# Side-chain requirements of a minibinder for a *Streblomastix strix* protein

The target is a ubiquitin-like domain-containing protein from *Streblomastix strix*.

Target sequence: MGSCASKQEPEDEPSSEKKIIVAAPSGNTLGFKIRPTITVKDIKMKILTKEQIPIHLQRIFFGKKQLYDYETFWSYHLPEDANLQLKVRNDGTQKVKVKIETGEIHEFLVQPEYEVFNLAALITEEKGFAKKPPELILKGKSLKFDQKFSELNLDTNDVIDFQIVN

Starting binder sequence: MKKEELIKELQELIEEVEKEEFEYVGVLLKHIIKIVKRTKDEDILEFVEEFLRFLISEVKKEIEKKNQ

This is the structural model for those sequences.
Amino acid sequence: MGSCASKQEPEDEPSSEKKIIVAAPSGNTLGFKIRPTITVKDIKMKILTKEQIPIHLQRIFFGKKQLYDYETFWSYHLPEDANLQLKVRNDGTQKVKVKIETGEIHEFLVQPEYEVFNLAALITEEKGFAKKPPELILKGKSLKFDQKFSELNLDTNDVIDFQIVN
Amino acid sequence: MKKEELIKELQELIEEVEKEEFEYVGVLLKHIIKIVKRTKDEDILEFVEEFLRFLISEVKKEIEKKNQ
């Protein structure tokens, strides 16, 4: 009689992985094993590699609940083999080039109804947190947050400068 | 999240941010409130909510660093 009634969960051996399934708009189903420290953004980075969908366009849902980039998947208490939906914001119709203070040029996809604020938010998520307000400059003119991209008349070679105003 | 709840969270965060002199975040949060009040576009609201969660996380990190 094997009386291994180990009802105690081992303190040193927590469940180290859960499996999730993400249904992509392409029709692909993507499986991931996640540890307690894996954030939603970490998985979005893997999805970018597999599906070529920029992270800022990805929205991940469990049912009606949106999962947010800087939370761990474990914080949502998902069941094993949870089925998640990947929804993609409407792909941008316009590529926007942004030169940051290092001189590097980064590209973002925007939609006509996006405001300059949306771009500022995307830059902040990508490049990190600035303590002072940045200025976005196009053709020598400072942009206001509430201007829409449909109103800017950007050409494909235009570059927006992202500068921290001292 | 309902608009009213989102605005309340934004207003509470603005109070904390202004105490800590995080000027950029304060500017962003005030603009976010304007967007939330005026928009009916669900995609814009979801963008704003996701960005709000990012800001809350980053502000908490900065406050913890300041208290060390």
């Amino acid at each position: 009689m094997g009386s291994c009634a180990s009802k105690q969960e081992p303190e040193d051996e927590p469940s180290s992985e859960k499996k999730i399934i993400v249904a992509a708009p392409s029709g692909n189903t993507l499986g991931f094993k996640i540890r307690p420290t894996i954030t939603v953004k970490d998985i979005k980075m893997k999805i970018l590699t597999k599906e070529q969908i920029p992270i800022h366009l990805q929205r991940i849902f469990f049912g009606k609940k949106q999962l947010y980039d800087y939370e761990t998947f474990w914080s949502y208490h998902l069941p094993e083999d949870a089925n998640l939906q990947l929804k993609v914001r409407n792909d941008g119709t316009q590529k926007v080039k942004v030169k940051i203070e290092t001189g590097e040029i980064h590209e973002f996809l925007v939609q006509p109804e996006y405001e300059v604020f949306n771009l500022a938010a995307l830059i902040t998520e990508e490049k990190g947190f600035a303590k002072k307000p940045p200025e976005l400059i196009l053709k020598g003119k400072s942009l206001k947050f509430d201007q829409k991209f449909s109103e800017l008349n950007l050409d494909t070679n235009d570059v927006i400068d992202f500068q921290i105003v001292n | 999240m309902k608009k009213e709840e989102l605005i309340k969270e934004l207003q509470e965060l603005i109070e904390e941010v202004e105490k800590e002199e995080f000027e950029y975040v304060g500017v962003l949060l005030k603009h976010i409130i304007k967007i939330v009040k005026r928009t009916k576009d669900e995609d814009i609201l979801e963008f704003v909510e996701e960005f709000l969660r990012f800001l809350i996380s980053e502000v908490k990190k900065e406050i913890e660093k300041k208290n060390q």

Every structure and outcome described here is a computational prediction rather than a measurement.

## The target helix and the loop beyond it

The first mutant changes F to N at position 51, in the binder's third helix, where the ring rests against target helix residues F117, A121, T124 and E125. The mutation is predicted to be severely damaging. No reliable binding arrangement emerges, probably because a small polar amide cannot replace the ring's hydrophobic packing.

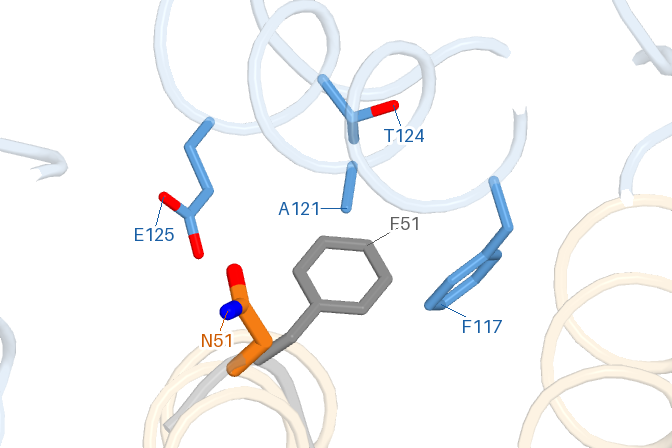
F to N at position 51, overlaid on the earlier pose, with the old side chain gray, the new one orange and target F117, A121, T124 and E125 blue. In every panel, a dashed line is a polar contact in that particular model; the text goes by what most predictions agree on, which may be fewer bonds.

The next mutant alters the same ring, F to Y at position 51, along with S to G at position 57, which only grazes target Y70. The pair is predicted to be harmful, and the binder cannot be placed with confidence. A buried hydroxyl or a helix loosened by glycine could be responsible.

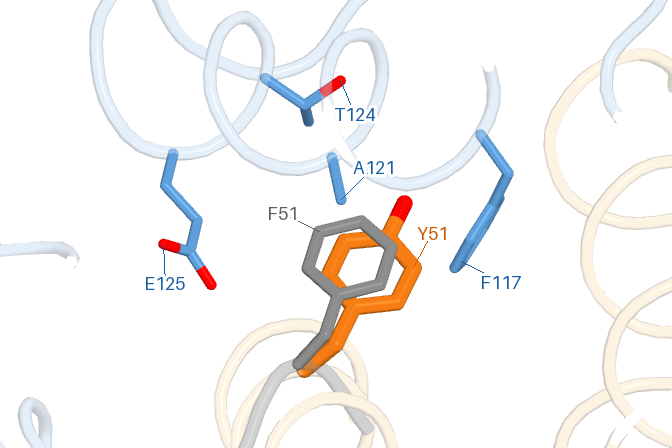
F to Y at position 51, overlaid on the earlier pose, beside target F117, A121, T124 and E125.

In the binder's second helix, Y24 hydrogen-bonds to target T124, lies along the loop from A130 to P134 and pairs its backbone with that of K131. Changing Y to H at position 24 is predicted to be tolerated, and the starting design remains the current lead. Histidine keeps most of the loop packing and bonds to the target A130 backbone, suggesting that a smaller aromatic ring can serve.

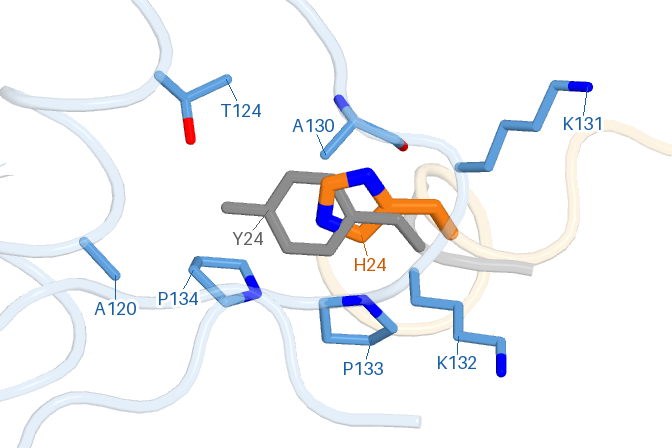
Y to H at position 24, with target T124 and loop residues A130 to P134.

I to P at position 35 replaces a contact with target F117, while the accompanying F to I at position 54 replaces a ring touching target Y70, T124 and E125. The result is a large predicted loss, with no dependable model of the complex. Proline may disrupt the second helix and isoleucine may pack poorly, but their effects cannot be separated.

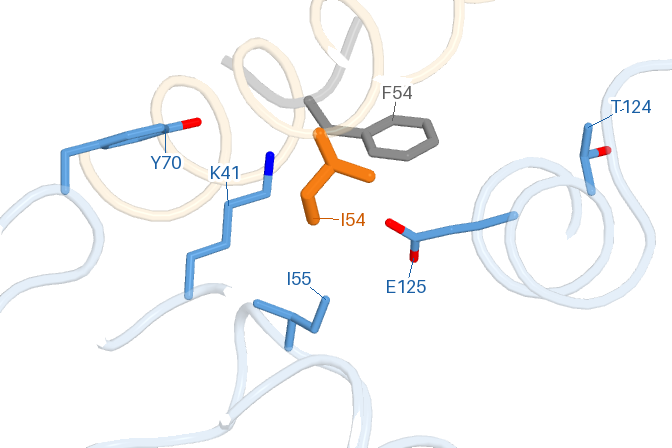
F to I at position 54, with target Y70, T124 and E125.

That ring is then replaced alone, by F to N at position 54. This is predicted to be damaging. The binder's placement becomes uncertain, which suggests that the patch around target Y70 needs a substantial nonpolar partner.

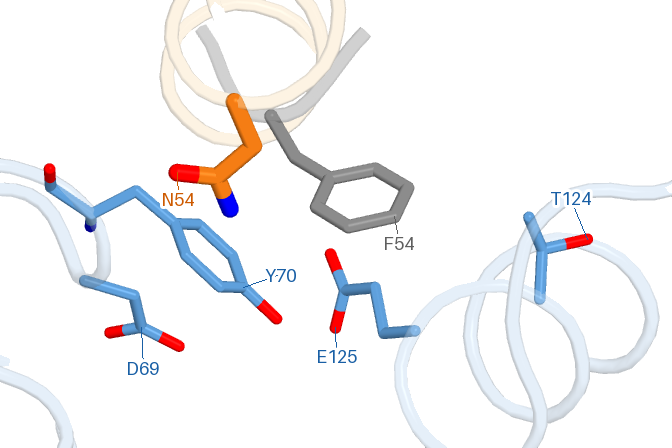
F to N at position 54, overlaid on the earlier pose, near target D69, Y70, T124 and E125.

## The polar surface around target Y68

Binder E50, in the third helix, forms a salt bridge with target K44, hydrogen-bonds to Q66 and touches Y68, close to the like charge of D69. Shortening it, E to D at position 50, is predicted to be highly advantageous, and this mutant becomes the current lead. Aspartate still touches target Y68 but gives up the salt bridge and hydrogen bond, and it lies near acidic E125 as well as D69. These contacts do not explain the gain.

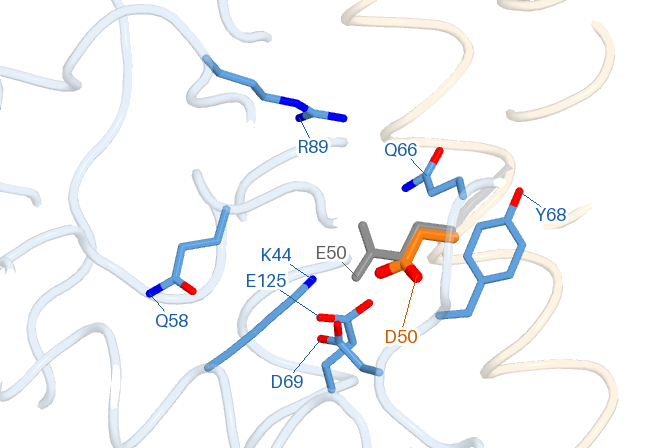
E to D at position 50, with target K44, Q66, Y68, D69 and E125.

## The surface spanning target F117, F129 and F145

Binder L28, in the second helix, sits against target F117 and F145. Changing L to F at position 28 brings a predicted loss. The ring also reaches target P134, but binder E23 and Y24 lose their backbone hydrogen bonds to target K131, so the added bulk may push the binder off this loop.

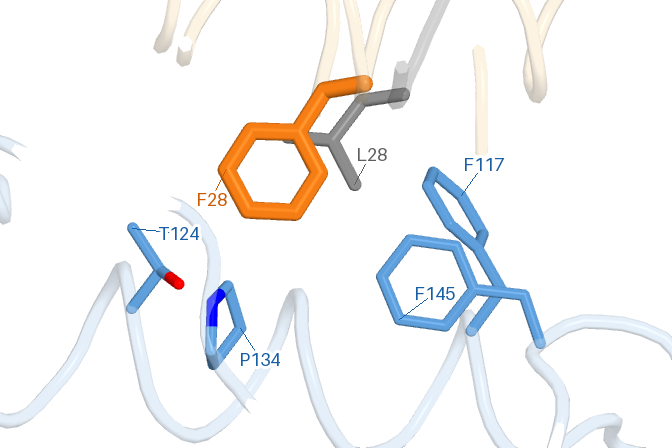
L to F at position 28, among target F117, P134 and F145.

Y to S at position 24 removes the ring that, in the current lead, touches target A130, K132, P133, P134 and F145. The mutation is predicted to be harmful. Serine bonds to the target A130 backbone, as histidine does, but packs only against K132. A hydrogen bond apparently cannot substitute for a ring lying against the prolines.

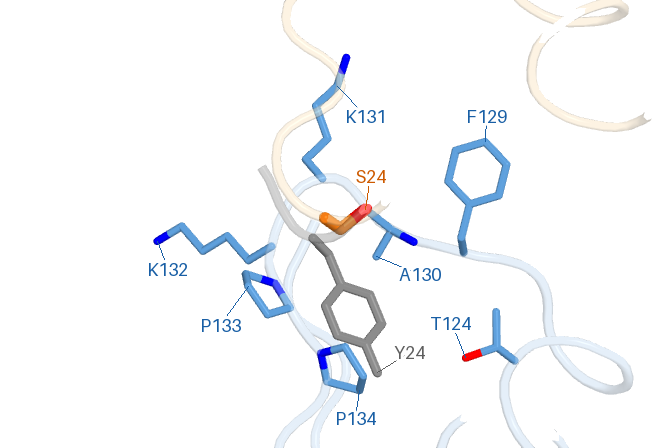
Y to S at position 24, beside target loop residues F129 to P134.

Another mutant combines D to F at position 50, beside target Y68, with F to D at position 51, against the target helix. The predicted loss is large, and no trustworthy pose remains. Placing a carboxylate on a hydrophobic patch next to target E125 is a plausible cause, although either mutation could contribute.

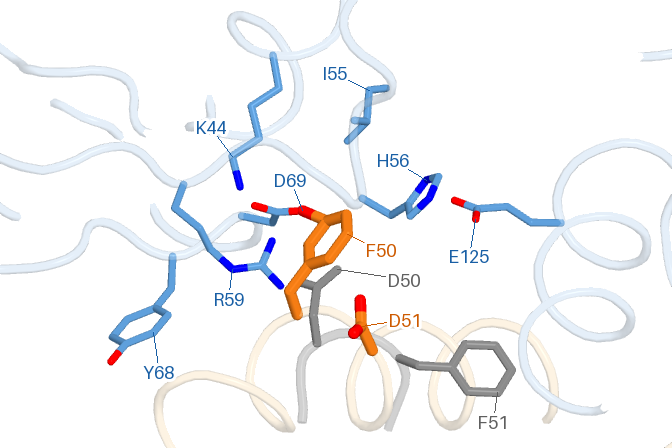
D to F at position 50 and F to D at position 51, with target K44, Y68, D69 and E125.

V to I at position 25 slightly enlarges a second-helix side chain that touches target F129. It is predicted to be strongly damaging. Isoleucine keeps that contact, but binder E23 loses its backbone bond to target K131 and its packing against P133. The site may have little spare room, though the contacts hardly account for so large an effect.

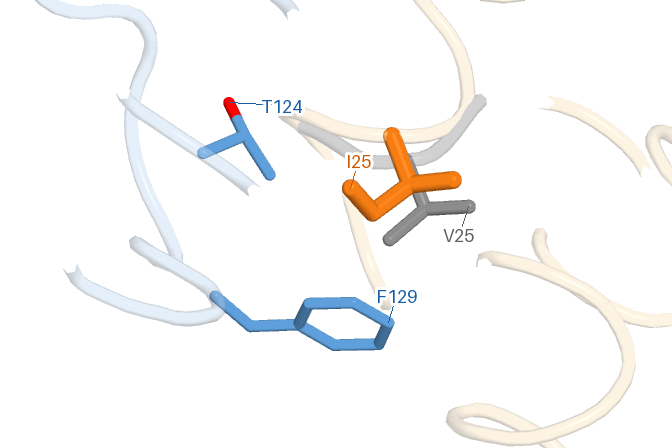
V to I at position 25, with the old binder overlaid on the new pose, near target T124 and F129.

Y to M at position 24 exchanges the ring on the target loop for a flexible chain. The outcome is a predicted loss, even though methionine touches target T124 and the whole stretch from F129 to P134. Taken with histidine and serine, this suggests that a flat ring matters more here than breadth of contact.

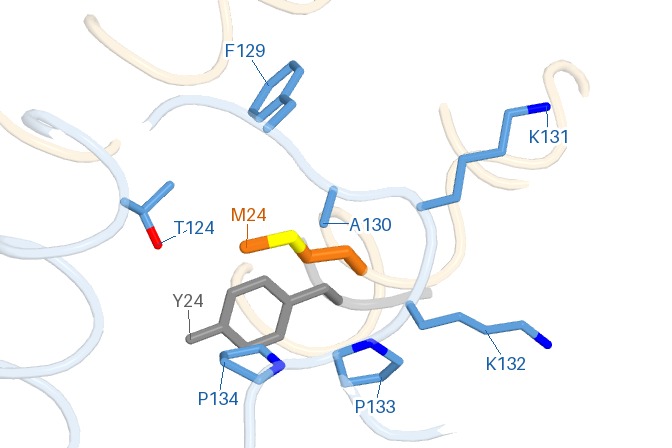
Y to M at position 24, with target T124 and F129 to P134.

Further along the second helix, binder H31 meets target F117, F145 and D146. Changing H to I at position 31 is predicted to be harmful. Isoleucine retains the phenylalanine contacts but misses target D146, and binder L28 parts from target F145. A branched aliphatic group may fit this partly polar edge less well than a ring.

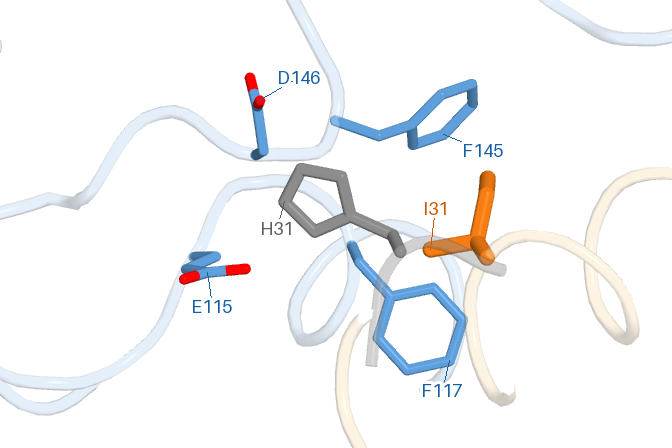
H to I at position 31, with target E115, F117, F145 and D146.

The same histidine is next changed, H to Y at position 31, together with I to M at position 44, a third-helix site with no persistent target contact. The pair is predicted to be helpful, and both mutations join D50 in the current lead. Tyrosine preserves histidine's packing and adds a hydrogen bond to target E115, while methionine reaches target N118. Either or both may supply the gain.

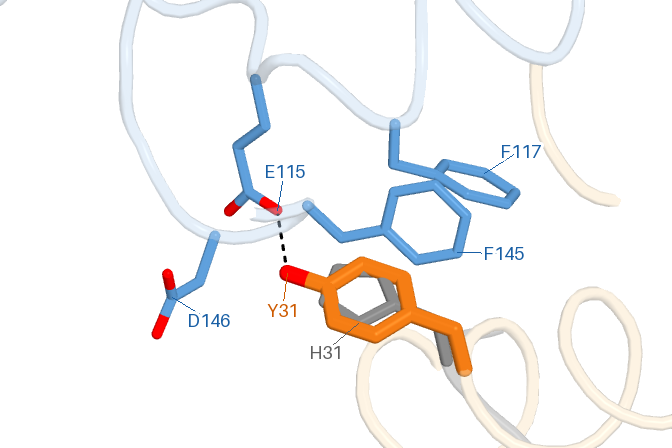
H to Y at position 31, with target E115, F117, F145 and D146.

## The flanks of the interface and the target helix

Y to S at position 24 again removes the ring from the target loop, now with E to P at position 42, which has no lasting target contact. The combination is predicted to be damaging. Serine again misses the target prolines, and binder E49 lets go of target Y68. Binder P42 makes no stable contact, but it may disturb the third helix.

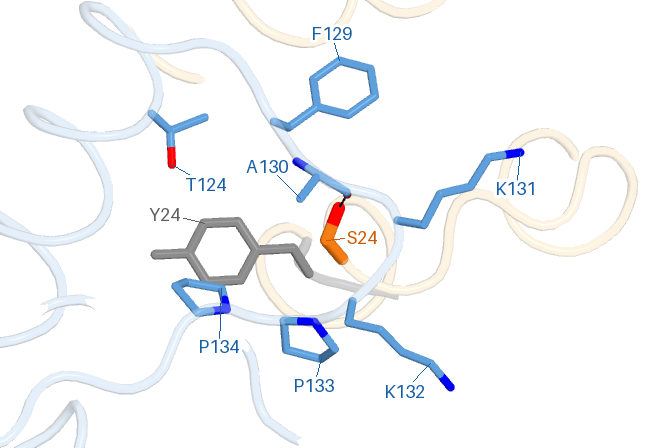
Y to S at position 24, with target T124 and F129 to P134.

V to L at position 27 alters a contact with target F145, and K to E at position 66 reverses a charge with no regular target partner. Together they are predicted to be harmless but offer no gain, so neither is kept. Leucine shifts to target P133 and glutamate forms a salt bridge with target K131, perhaps too exposed to solvent to add much.

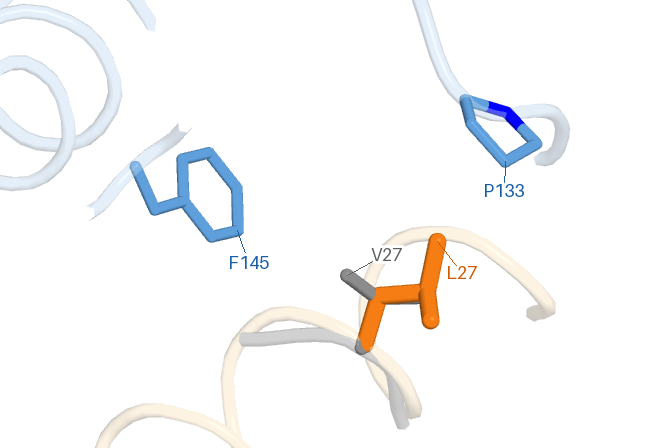
V to L at position 27, with target P133 and F145.

Binder R38 forms a salt bridge with target E115, and binder F47 nestles among target Y114, N118, A121 and L122. Combining R to S at position 38 with F to D at position 47 gives a predicted loss. Serine makes no steady contact, and binder M44 leaves target N118. Aspartate pairs with target R59 and R89, but these salt bridges seemingly fail to repay what is lost.

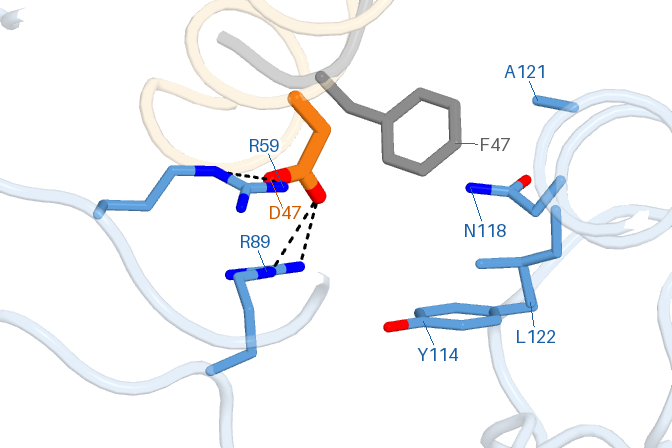
F to D at position 47, with target R59, R89, Y114, N118, A121 and L122.

M to F at position 44 and F to W at position 51 enlarge the side chains facing target N118 and the patch around A121, respectively. This mutant is predicted to be very harmful, and its bound position cannot be modelled reliably. Crowding against the target helix at either site is a possible reason.

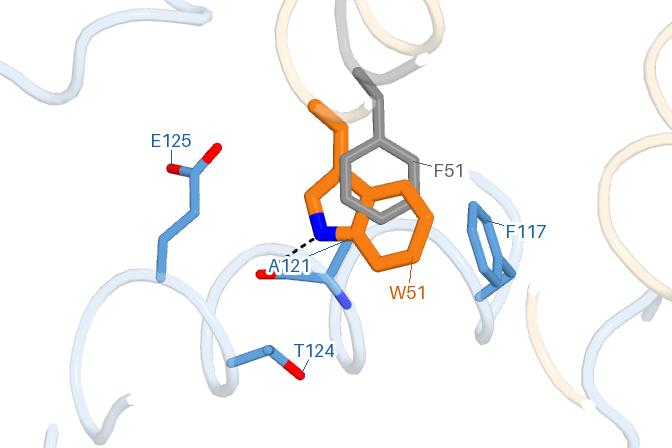
F to W at position 51, with target F117, A121, T124 and E125.

## The interface as a whole

The best design carries E to D at position 50, H to Y at position 31 and I to M at position 44. It shows a large predicted gain over the start, and its interface is modelled with confidence.

Final binder sequence: MKKEELIKELQELIEEVEKEEFEYVGVLLKYIIKIVKRTKDEDMLEFVEDFLRFLISEVKKEIEKKNQ

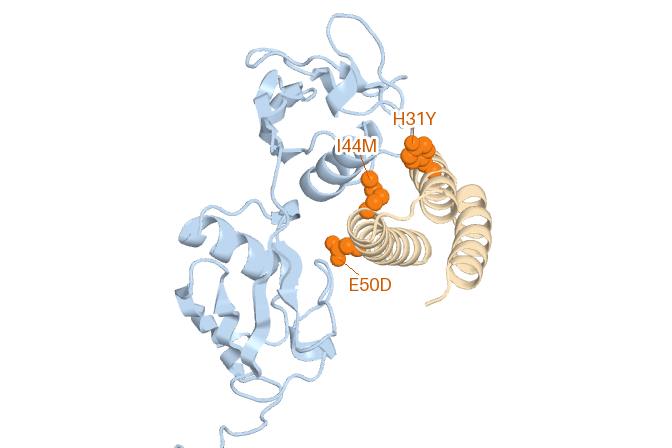
The final complex, with the target pale blue, the binder pale orange and side chains that differ from the start as orange spheres.

The predictions favor a hydrophobic face against the target helix, built on phenylalanines at binder positions 47, 51 and 54. The evidence is strongest at 51 and least direct at 47, which is changed only in combination. Along the target loop, they favor an aromatic ring at position 24, either tyrosine or histidine, and backbone pairing with target K131, supported by valine at 25 and leucine at 28.

Toward the edges, they favor aspartate over glutamate at position 50, and tyrosine at 31 together with methionine at 44. The best model also has salt bridges from binder R38 to target E115 and from binder D43 and E46 to target R59, although their individual value is untested. The changes to avoid are small polar or charged replacements for the interface rings, extra bulk at positions 25 and 28, and probably proline or glycine within the helices.